# Side-chain replacements in a minibinder for a VapC toxin

The target was a type II toxin-antitoxin system VapC family toxin from an unclassified Sphingomonas.

Target sequence: MIVVDASLAVKWFLTEPDSNLALDLLERAEPDLCGPHFLGQEVCRALVAAANARRVEAVTARSAIRVWLARIESGQMPLHPVDWRMVQRATNIAIDLGHPLADCIYLALAIELDCELATCDAKFQAKASAVYPRVRLLSDFN

Starting minibinder sequence: MTRAETRAAVDRAAAFLRRRLGRADDDDSIKIYALANDDGGDALLTARVPRRSDPSSSVLVQFVYDSATPALASFERGLRSLAGDDVPVRDDDD

In silico complex, binder last:
């Protein structure tokens, strides 16, 4: 099992640097990829932001959102609940690392599931690996 | 989309890209990723197209496939980047 964060999952739907690497991971590791329920909203937020900024056509963003939500609803993208105990762990990690809470929610879930966390954020990976060694950059999956 | 429909959409996207970019009909260097759901509707196709001038570099071209009106729509910005580096993009208003 591998927890993915929003920075990685958005690359499935937008043409960004390393989107090919993210799509390769999806092909190889599905159905082992998962995330917190929060991931569902975060990907939608990024797709709406891209459309509003005109980085992608609105029709394309709407199609991407429909595909994303359908994959969640069908179970092709497993999302896990994050209870208030895991939220508290995430806040403690975020304060200890001096890092935004959103990223630490993904880390708290990976710790709870005893699995890898995949991220595209090199700064976060470097900080988080001091707390949990199973944090890997997308670029390291090949 | 069914697996067969997805494969057909991928084959159509690859053929479209080969034609538009002046590439051989059997050019297998273009990798296409398909994101679809099992109960029909839309699919997103992302093509990774290696540049002819530098095959270690590639451009991503994204398509929307709508099963209600089975057709591809392409994102022109990626195509223009390829034309600047490899071959002129041919007009496909036939």
């Amino acid at each position: 099992m591998i927890v993915v964060d929003a920075s990685l999952a958005v690359k499935w739907f937008l043409t960004e640097p390393d989107s090919n690497l993210a799509l390769d991971l999806l092909e190889r590791a599905e159905p082992d990829l998962c995330g917190p329920h929060f991931l569902g909203q975060e990907v939608c937020r990024a797709l709406v932001a891209a459309a509003n900024a005109r980085r992608v056509e609105a029709v394309t963003a709407r199609s991407a959102i429909r595909v994303w939500l359908a994959r969640i609803e069908s179970g092709q993208m497993p999302l896990h609940p994050v209870d208030w105990r895991m939220v508290q762990r995430a806040t403690n990690i975020a304060i200890d690392l001096g890092h935004p809470l959103a990223d630490c929610i993904y880390l708290a879930l990976a710790i709870e599931l005893d699995c890898e966390l995949a991220t595209c954020d090199a700064k976060f990976q470097a900080k988080a690996s001091a707390v949990y060694p199973r944090v890997r950059l997308l670029s390291d999956f090949n | 989309m069914t697996r067969a429909e997805t494969r057909a959409a991928v084959d159509r996207a690859a053929a479209f890209l080969r034609r538009r970019l002046g590439r051989a009909d059997d050019d297998d260097s273009i990798k296409i990723y398909a994101l679809a759901n099992d109960d029909g509707g839309d699919a997103l196709l992302t093509a990774r197209v290696p540049r002819r001038s530098d095959p270690s570099s590639s451009v991503l071209v994204q398509f929307v496939y709508d099963s209600a009106t089975p057709a591809l729509a392409s994102f022109e910005r990626g195509l223009r980047s390829l034309a600047g580096d490899d071959v002129p993009v041919r007009d496909d208003d036939d």

Every structure and outcome described here came from computation, and none was measured.

## The central strands and their connecting loop

Round 1 swapped in L35A, A36K, D42N and L44A, and the design ended up a far weaker predicted binder. Originally, binder L35 and L44, on the first and second strands, lay against target F13, with L35 also reaching target W12. Binder A36 made a backbone hydrogen bond to target R71, and binder D42 formed a salt bridge with target R66. The variant could not be placed reliably, but shrinking both leucines and removing the charge plausibly cost hydrophobic and electrostatic contact together. The starting design was kept.

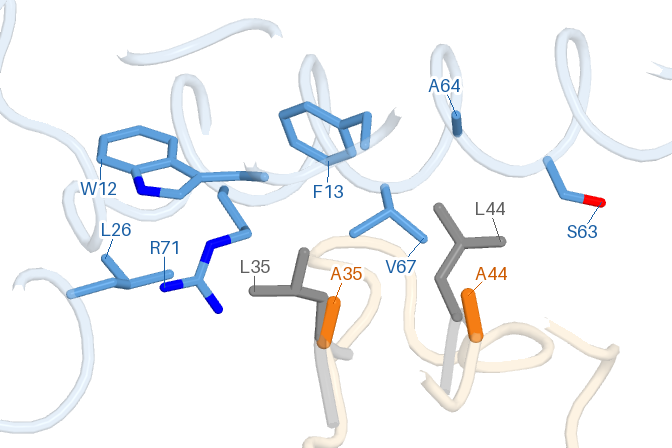
L35A and L44A are overlaid on the earlier pose, with old side chains gray, new ones orange and target residues, including W12 and F13, blue. The close-ups each come from a single predicted structure, whose polar contacts are dashed; the text follows the consensus of the predictions, so the two can differ.

In round 2, the predicted binding call for R3K, D39Y and D42E was a gain. Binder D39, in a loop, had lacked a steady partner, whereas tyrosine rested against target A70, E73 and S74 and hydrogen-bonded to the S74 backbone. Binder E42 preserved the hydrogen bond to target S63 and the salt bridge to target R66, while its longer chain packed along that arginine. Position 3 made no steady contact, so the other two replacements were the likelier contributors. All three were carried forward.

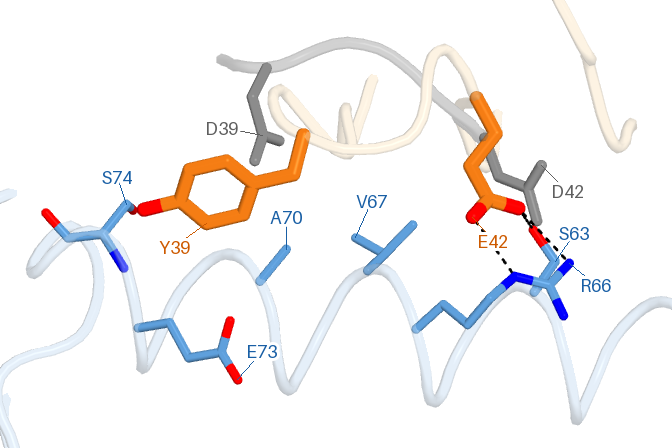
D42E and D39Y are shown with target S63, R66, A70, E73 and S74.

Round 3 combined K31R, Y39V, L44M and R48Y, and predicted affinity declined steeply from the best design so far. Binder R31 kept the salt bridge to target E27, M44 still met target F13 and A64, and Y48 added a hydrogen bond to the backbone of target N20. The clearest loss was at binder position 39, where valine only grazed target A70. It was probably too short to cover the tyrosine's patch, though its effect was not isolated.

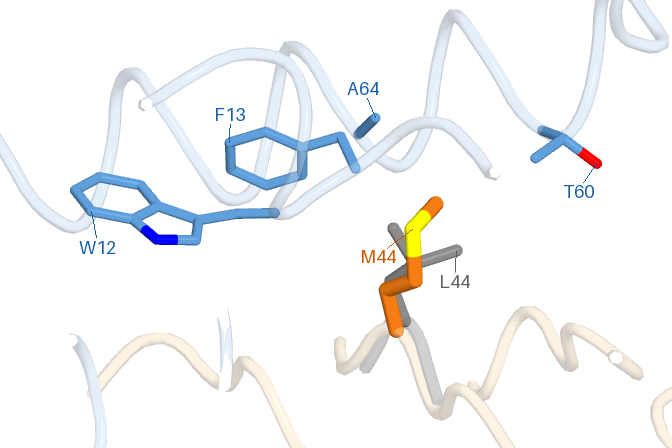
L44M is shown among target W12, F13, T60 and A64.

On the prediction for round 4, K31L, Y33P, A36G and R48A made binding much weaker. Binder K31 had paired with target E27, while binder Y33 had covered target L23, D24 and E27 and hydrogen-bonded to D24. No dependable pose emerged for the variant. Besides removing those side chains, the replacements may have disturbed the first strand, since proline lacks a backbone amide hydrogen and glycine adds flexibility.

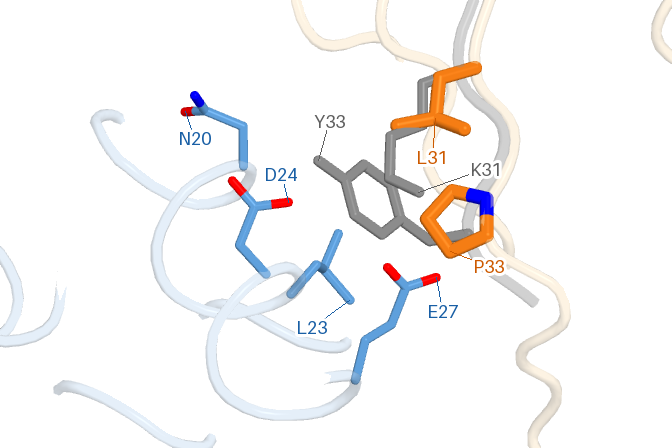
Y33P and K31L are overlaid on the earlier pose beside target N20, L23, D24 and E27.

With L35Y alone swapped in for round 5, the binder came out weaker in the model. The tyrosine gave up leucine's contact with target W12 but reached target L26, V67, W68 and R71, hydrogen-bonding to the last. Meanwhile, binder Y39 lost its packing against target A70 and E73. The bulkier ring may have shifted the neighboring loop, so that local gains came at a cost elsewhere.

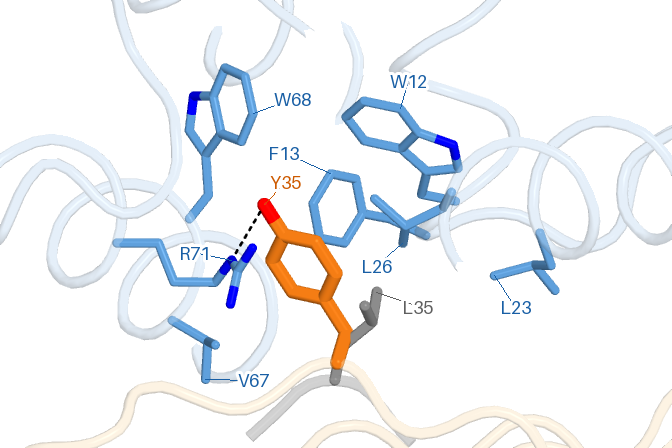
L35Y is shown with target W12, F13, L26, V67, W68 and R71.

## The second helix and the polar contacts

For round 6, the computed call on Y39L, Q62N and F75R was a loss. Binder L39 retained target A70 and E73 but could not supply tyrosine's hydrogen bond. On the third strand, the shorter N62 lost glutamine's hydrogen bond to the backbone of target F13. On the second helix, R75 gained a salt bridge to target E57 but left target V59 and T60. Any of these changes could have contributed.

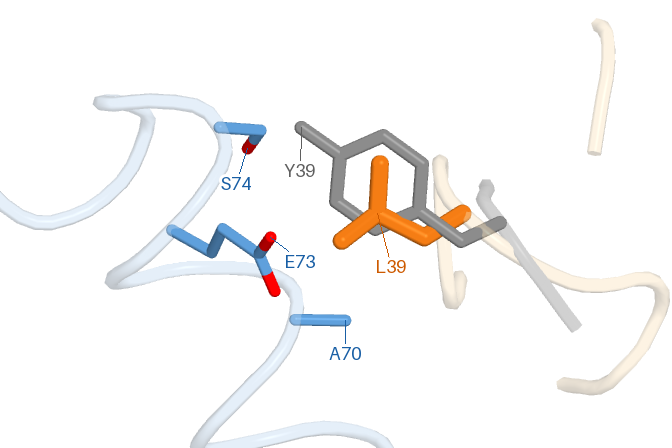
Y39L is shown beside target A70, E73 and S74.

Round 7 tested F75Q alone, and expected affinity showed no real departure from the best design so far. Phenylalanine had lain against target E57, V59 and T60, whereas glutamine merely brushed target R55. That packing therefore seemed dispensable, making its loss an unlikely explanation for round 6. The replacement was not kept.

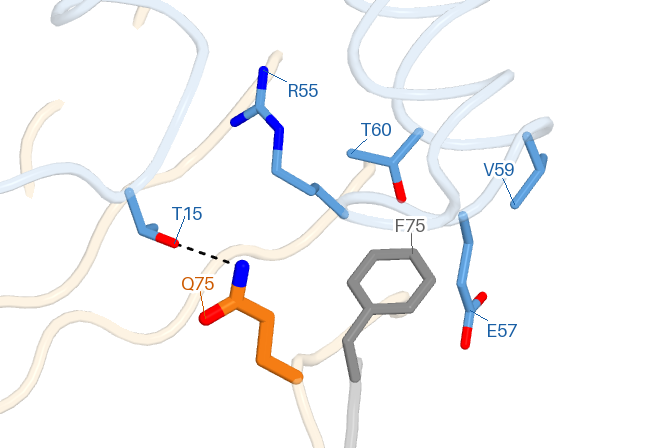
F75Q is shown with target R55, E57, V59 and T60.

As modelled in round 8, K31R, E42D, F63R and R77L made binding far weaker. Binder R31 formed salt bridges with target D24 and E27, but binder D42 held only its bridge to target R66, and L77 lost arginine's hydrogen bond to the backbone of target R55. Binder Y39 also slipped off target A70 and E73. Position 63 had no steady target contact, although a charge in place of phenylalanine could have unsettled the binder's own fold.

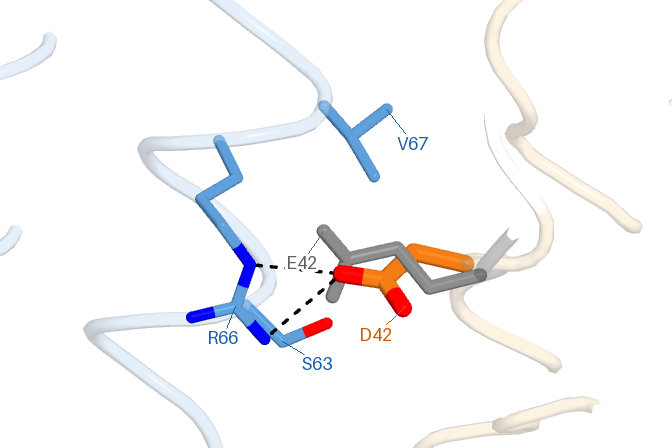
E42D is shown next to target S63, R66 and V67.

## The loops and the face of the sheet

Round 9 swapped in D38P and gave a stronger predicted binder. Aspartate at this loop position had scarcely reached target Q76, whereas proline nestled against target A70, R71, S74 and Q76. Its compact, nonpolar ring apparently suited the end of this target helix, and its restricted backbone may have steadied the loop beside binder Y39. With P38, this became the best design so far.

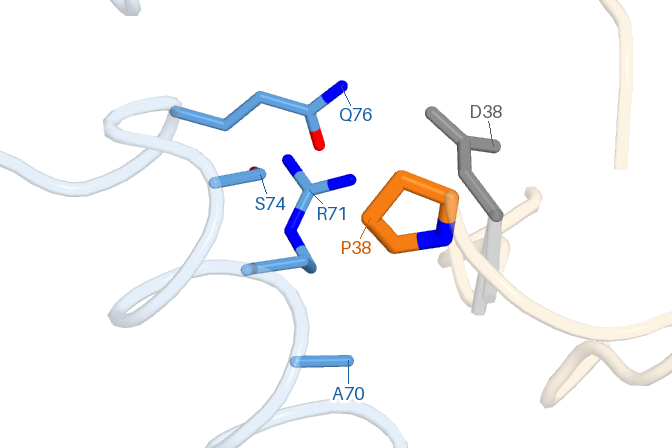
D38P is shown with target A70, R71, S74 and Q76.

The predicted call for R90L in round 10 was essentially no change. Neither residue made lasting contact with the target from this loop near the binder's C-terminus, which fitted the indifference to charge. R90 stayed.

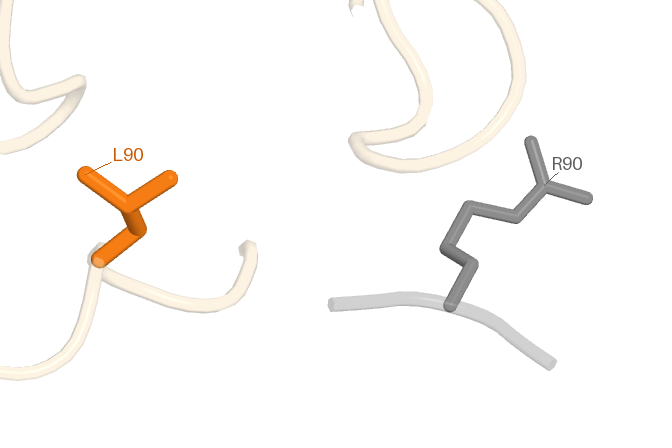
R90L is shown with the old binder overlaid on the new pose and no target residue near enough to draw.

Round 11 introduced L35T, L60K and Q62W, and computed affinity fell far below that of the best design so far. Binder L35 had by now been contacting target W12, F13, L26 and R71, while binder L60 and Q62 both leaned on target T15. The variant's placement was too uncertain to read new contacts. A small, polar threonine probably suited the aromatic patch poorly, though the added charge and bulk on the third strand may also have mattered.

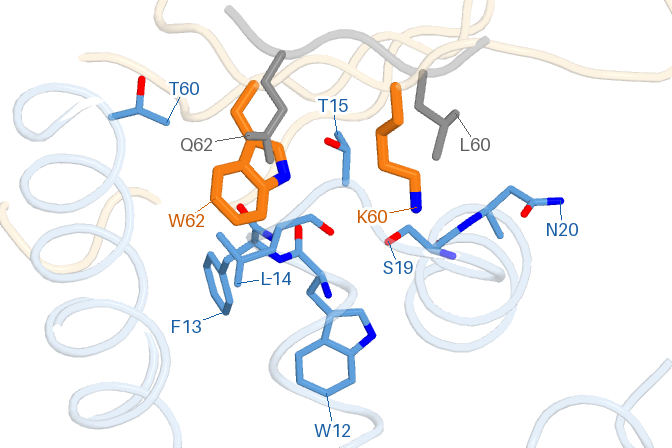
Q62W and L60K are overlaid on the earlier pose near target F13, T15 and S19.

On the prediction for round 12, Y39R left binding about the same. Arginine kept contact with target A70 and formed a salt bridge with target E73, while giving up the hydrogen bond to target S74. The charge pair may have offset that loss, suggesting that this site did not strictly require a ring. Y39 was retained.

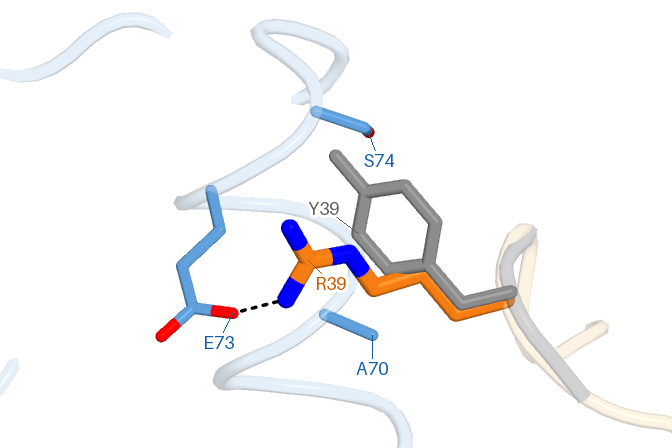
Y39R is shown against target A70, E73 and S74.

With Y33H, T46F and Q62M swapped in for round 13, the variant was predicted to bind much like the best design so far. Binder H33 still touched target L23 and D24 but lost the hydrogen bond, and M62 traded its contacts with target F13 and T15 for target T60. Where binder T46 had met only target L23, phenylalanine also reached target W12, F13 and T15. Extra hydrophobic packing may have balanced the lost hydrogen bonds. None of the three was adopted.

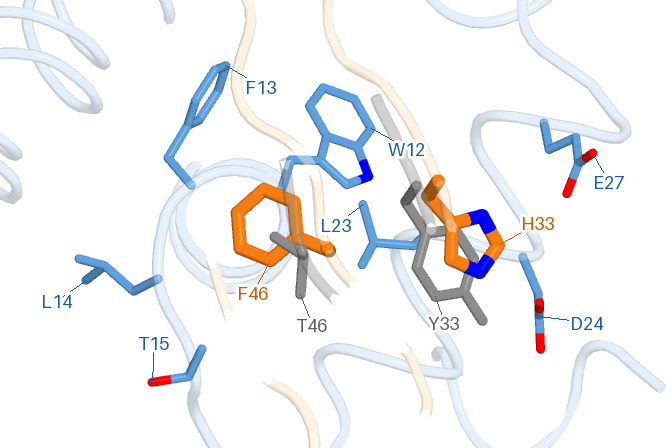
Y33H and T46F are shown with target W12, F13, T15, L23, D24 and E27.

In round 14, the modelled call for Y39H was no appreciable change. Histidine packed only against target A70, while binder R77 gained a salt bridge to target E57. That distant pair may have compensated, or tyrosine's additional contacts may have mattered less than their appearance suggested. Tyrosine again stayed.

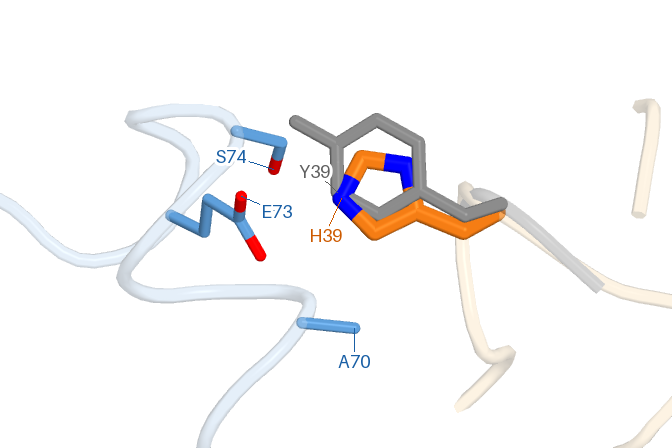
Y39H is shown near target A70, E73 and S74.

Round 15 brought P38S, L44F and V64S, and expected affinity declined from the best design so far. Binder S38 hydrogen-bonded to target Q76 but surrendered proline's packing, and binder S64 lost valine's fit against target T60 and S63. Binder F44 spread onto target T60, S63 and V67, yet binder L35 lost target W12 and Y39 lost its hydrogen bond. The larger ring seemed unable to repay these losses and may have caused some of them.

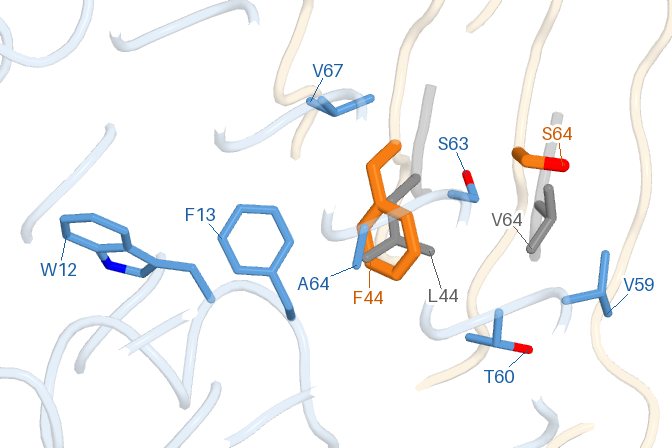
L44F and V64S are shown with target F13, T60, S63, A64 and V67.

## The sheet and its supporting helices

As computed in round 16, A9L, P50K, V61G and D91P made binding stronger. These positions lay in the binder's first helix, second strand, third strand and terminal loop, respectively, and none steadily touched the target before or after. Elsewhere, binder L60 lost contact with target S19. The contacts did not explain the gain, and no single replacement could be credited. All four were carried forward.

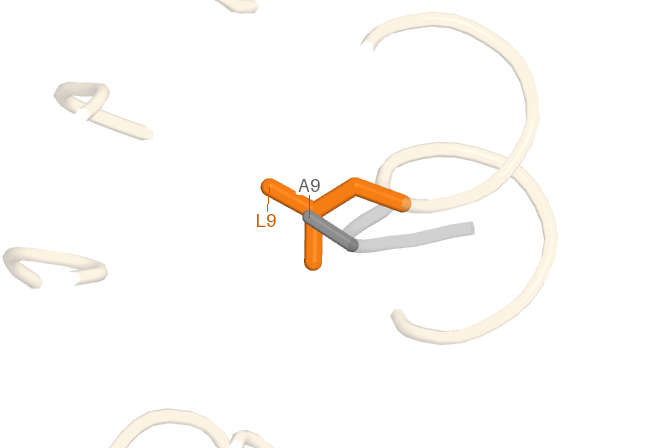
A9L is shown with no target residue close enough to draw.

Round 17 swapped in E42F, T46Y, Q62N and V64N, leaving a much weaker predicted binder. Binder F42 still lay against target R66 and V67 but could make neither glutamate's salt bridge nor its hydrogen bond. Binder Y46 gained hydrogen bonds to the backbone of target W12 and F13, while N62 lost its bond to F13 and N64 had no steady partner. Putting a nonpolar ring at a charged site and an amide at a packing site probably outweighed the gains.

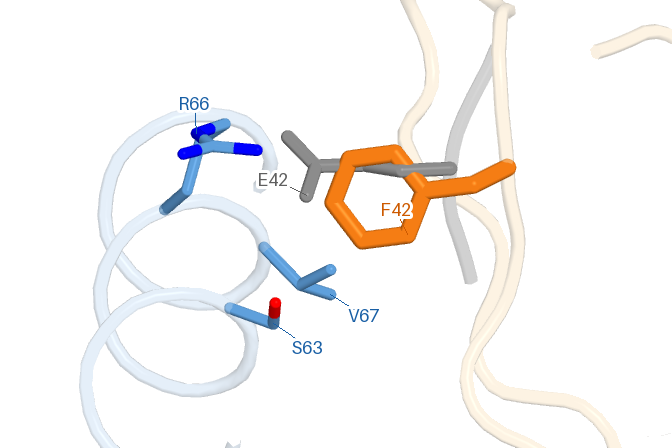
E42F is shown beside target S63, R66 and V67.

The predicted call for Y33F, L35T, L44Q and L60Y in round 18 was a large loss. No trustworthy pose was obtained. Phenylalanine lacked the hydroxyl with which binder Y33 could bond to target D24, and Y60 added bulk where leucine had met target T15. As in round 1, both binder leucines against target F13 were replaced, this time by polar residues, so lost hydrophobic contact was a plausible cause.

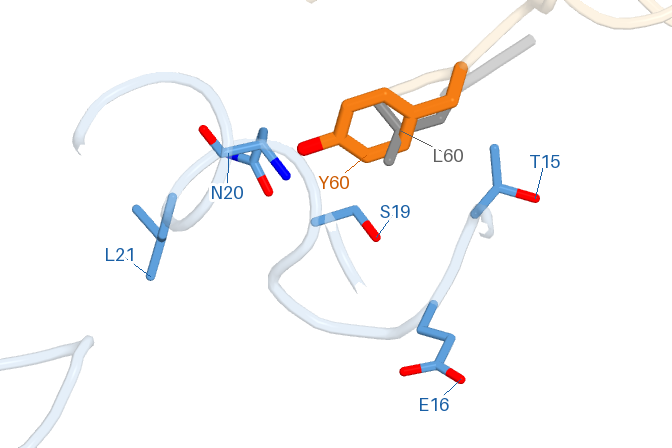
L60Y is overlaid on the earlier pose near target T15, E16, S19 and N20.

Round 19 made the binder replacements A47S, S74M and R77E, and modelled affinity stayed about level with the best design so far. None of these positions held a steady target contact before or after. Binder Y33 picked up target N20 and binder L60 regained target S19, without evident benefit. The replacements were not kept.

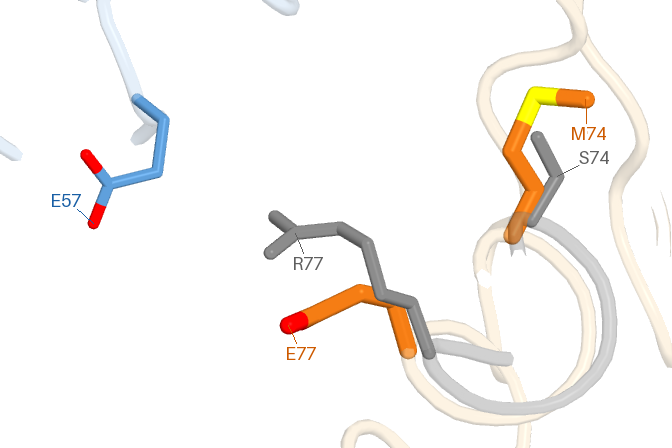
Binder replacements R77E and S74M are shown with target E57.

## The interface as a whole

The best design overall came from round 16 and was predicted to bind far better than the start. It carried R3K, A9L, D38P, D39Y, D42E, P50K, V61G and D91P.

Final sequence: MTKAETRALVDRAAAFLRRRLGRADDDDSIKIYALANPYGGEALLTARVKRRSDPSSSVLGQFVYDSATPALASFERGLRSLAGDDVPVRPDDD

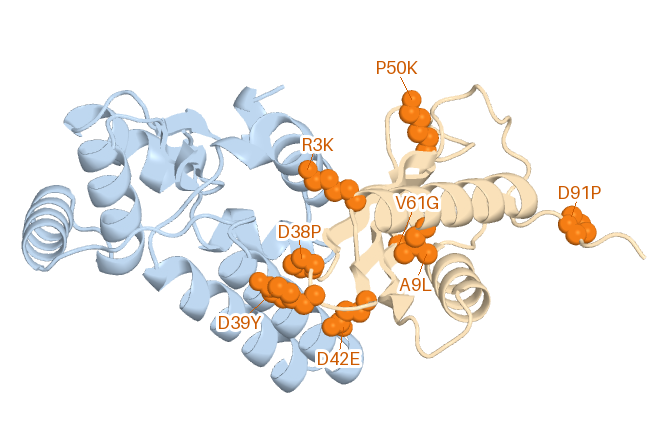
The final complex is shown with the target pale blue, the binder pale orange and side chains that differ from the start as orange spheres.

The predictions favored a hydrophobic center, with binder L35 and L44 against the patch around target W12 and F13. Every variant that changed either leucine fared worse, although only L35Y was tested alone. In the adjoining loop they favored proline at 38, the only gain traced to a single replacement, followed by a sizable side chain with a polar group at 39. Tyrosine, arginine and histidine served about equally there, beside target A70.

Around that center, the favored design paired binder K31 with target E27 and binder E42 with target S63 and R66. Binder Y33 and Q62 supplied hydrogen bonds, though both could be exchanged when T46F came with them, and binder T46, L60 and V64 added packing. Binder positions 75 and 90 tolerated the single replacements tried.

The predictions argued against tyrosine at 35 and, less certainly because the replacements came in groups, against small or polar residues at 35 and 44, valine or leucine at 39, loss of the acid at 42, polar residues at 64, and proline or glycine in the first strand.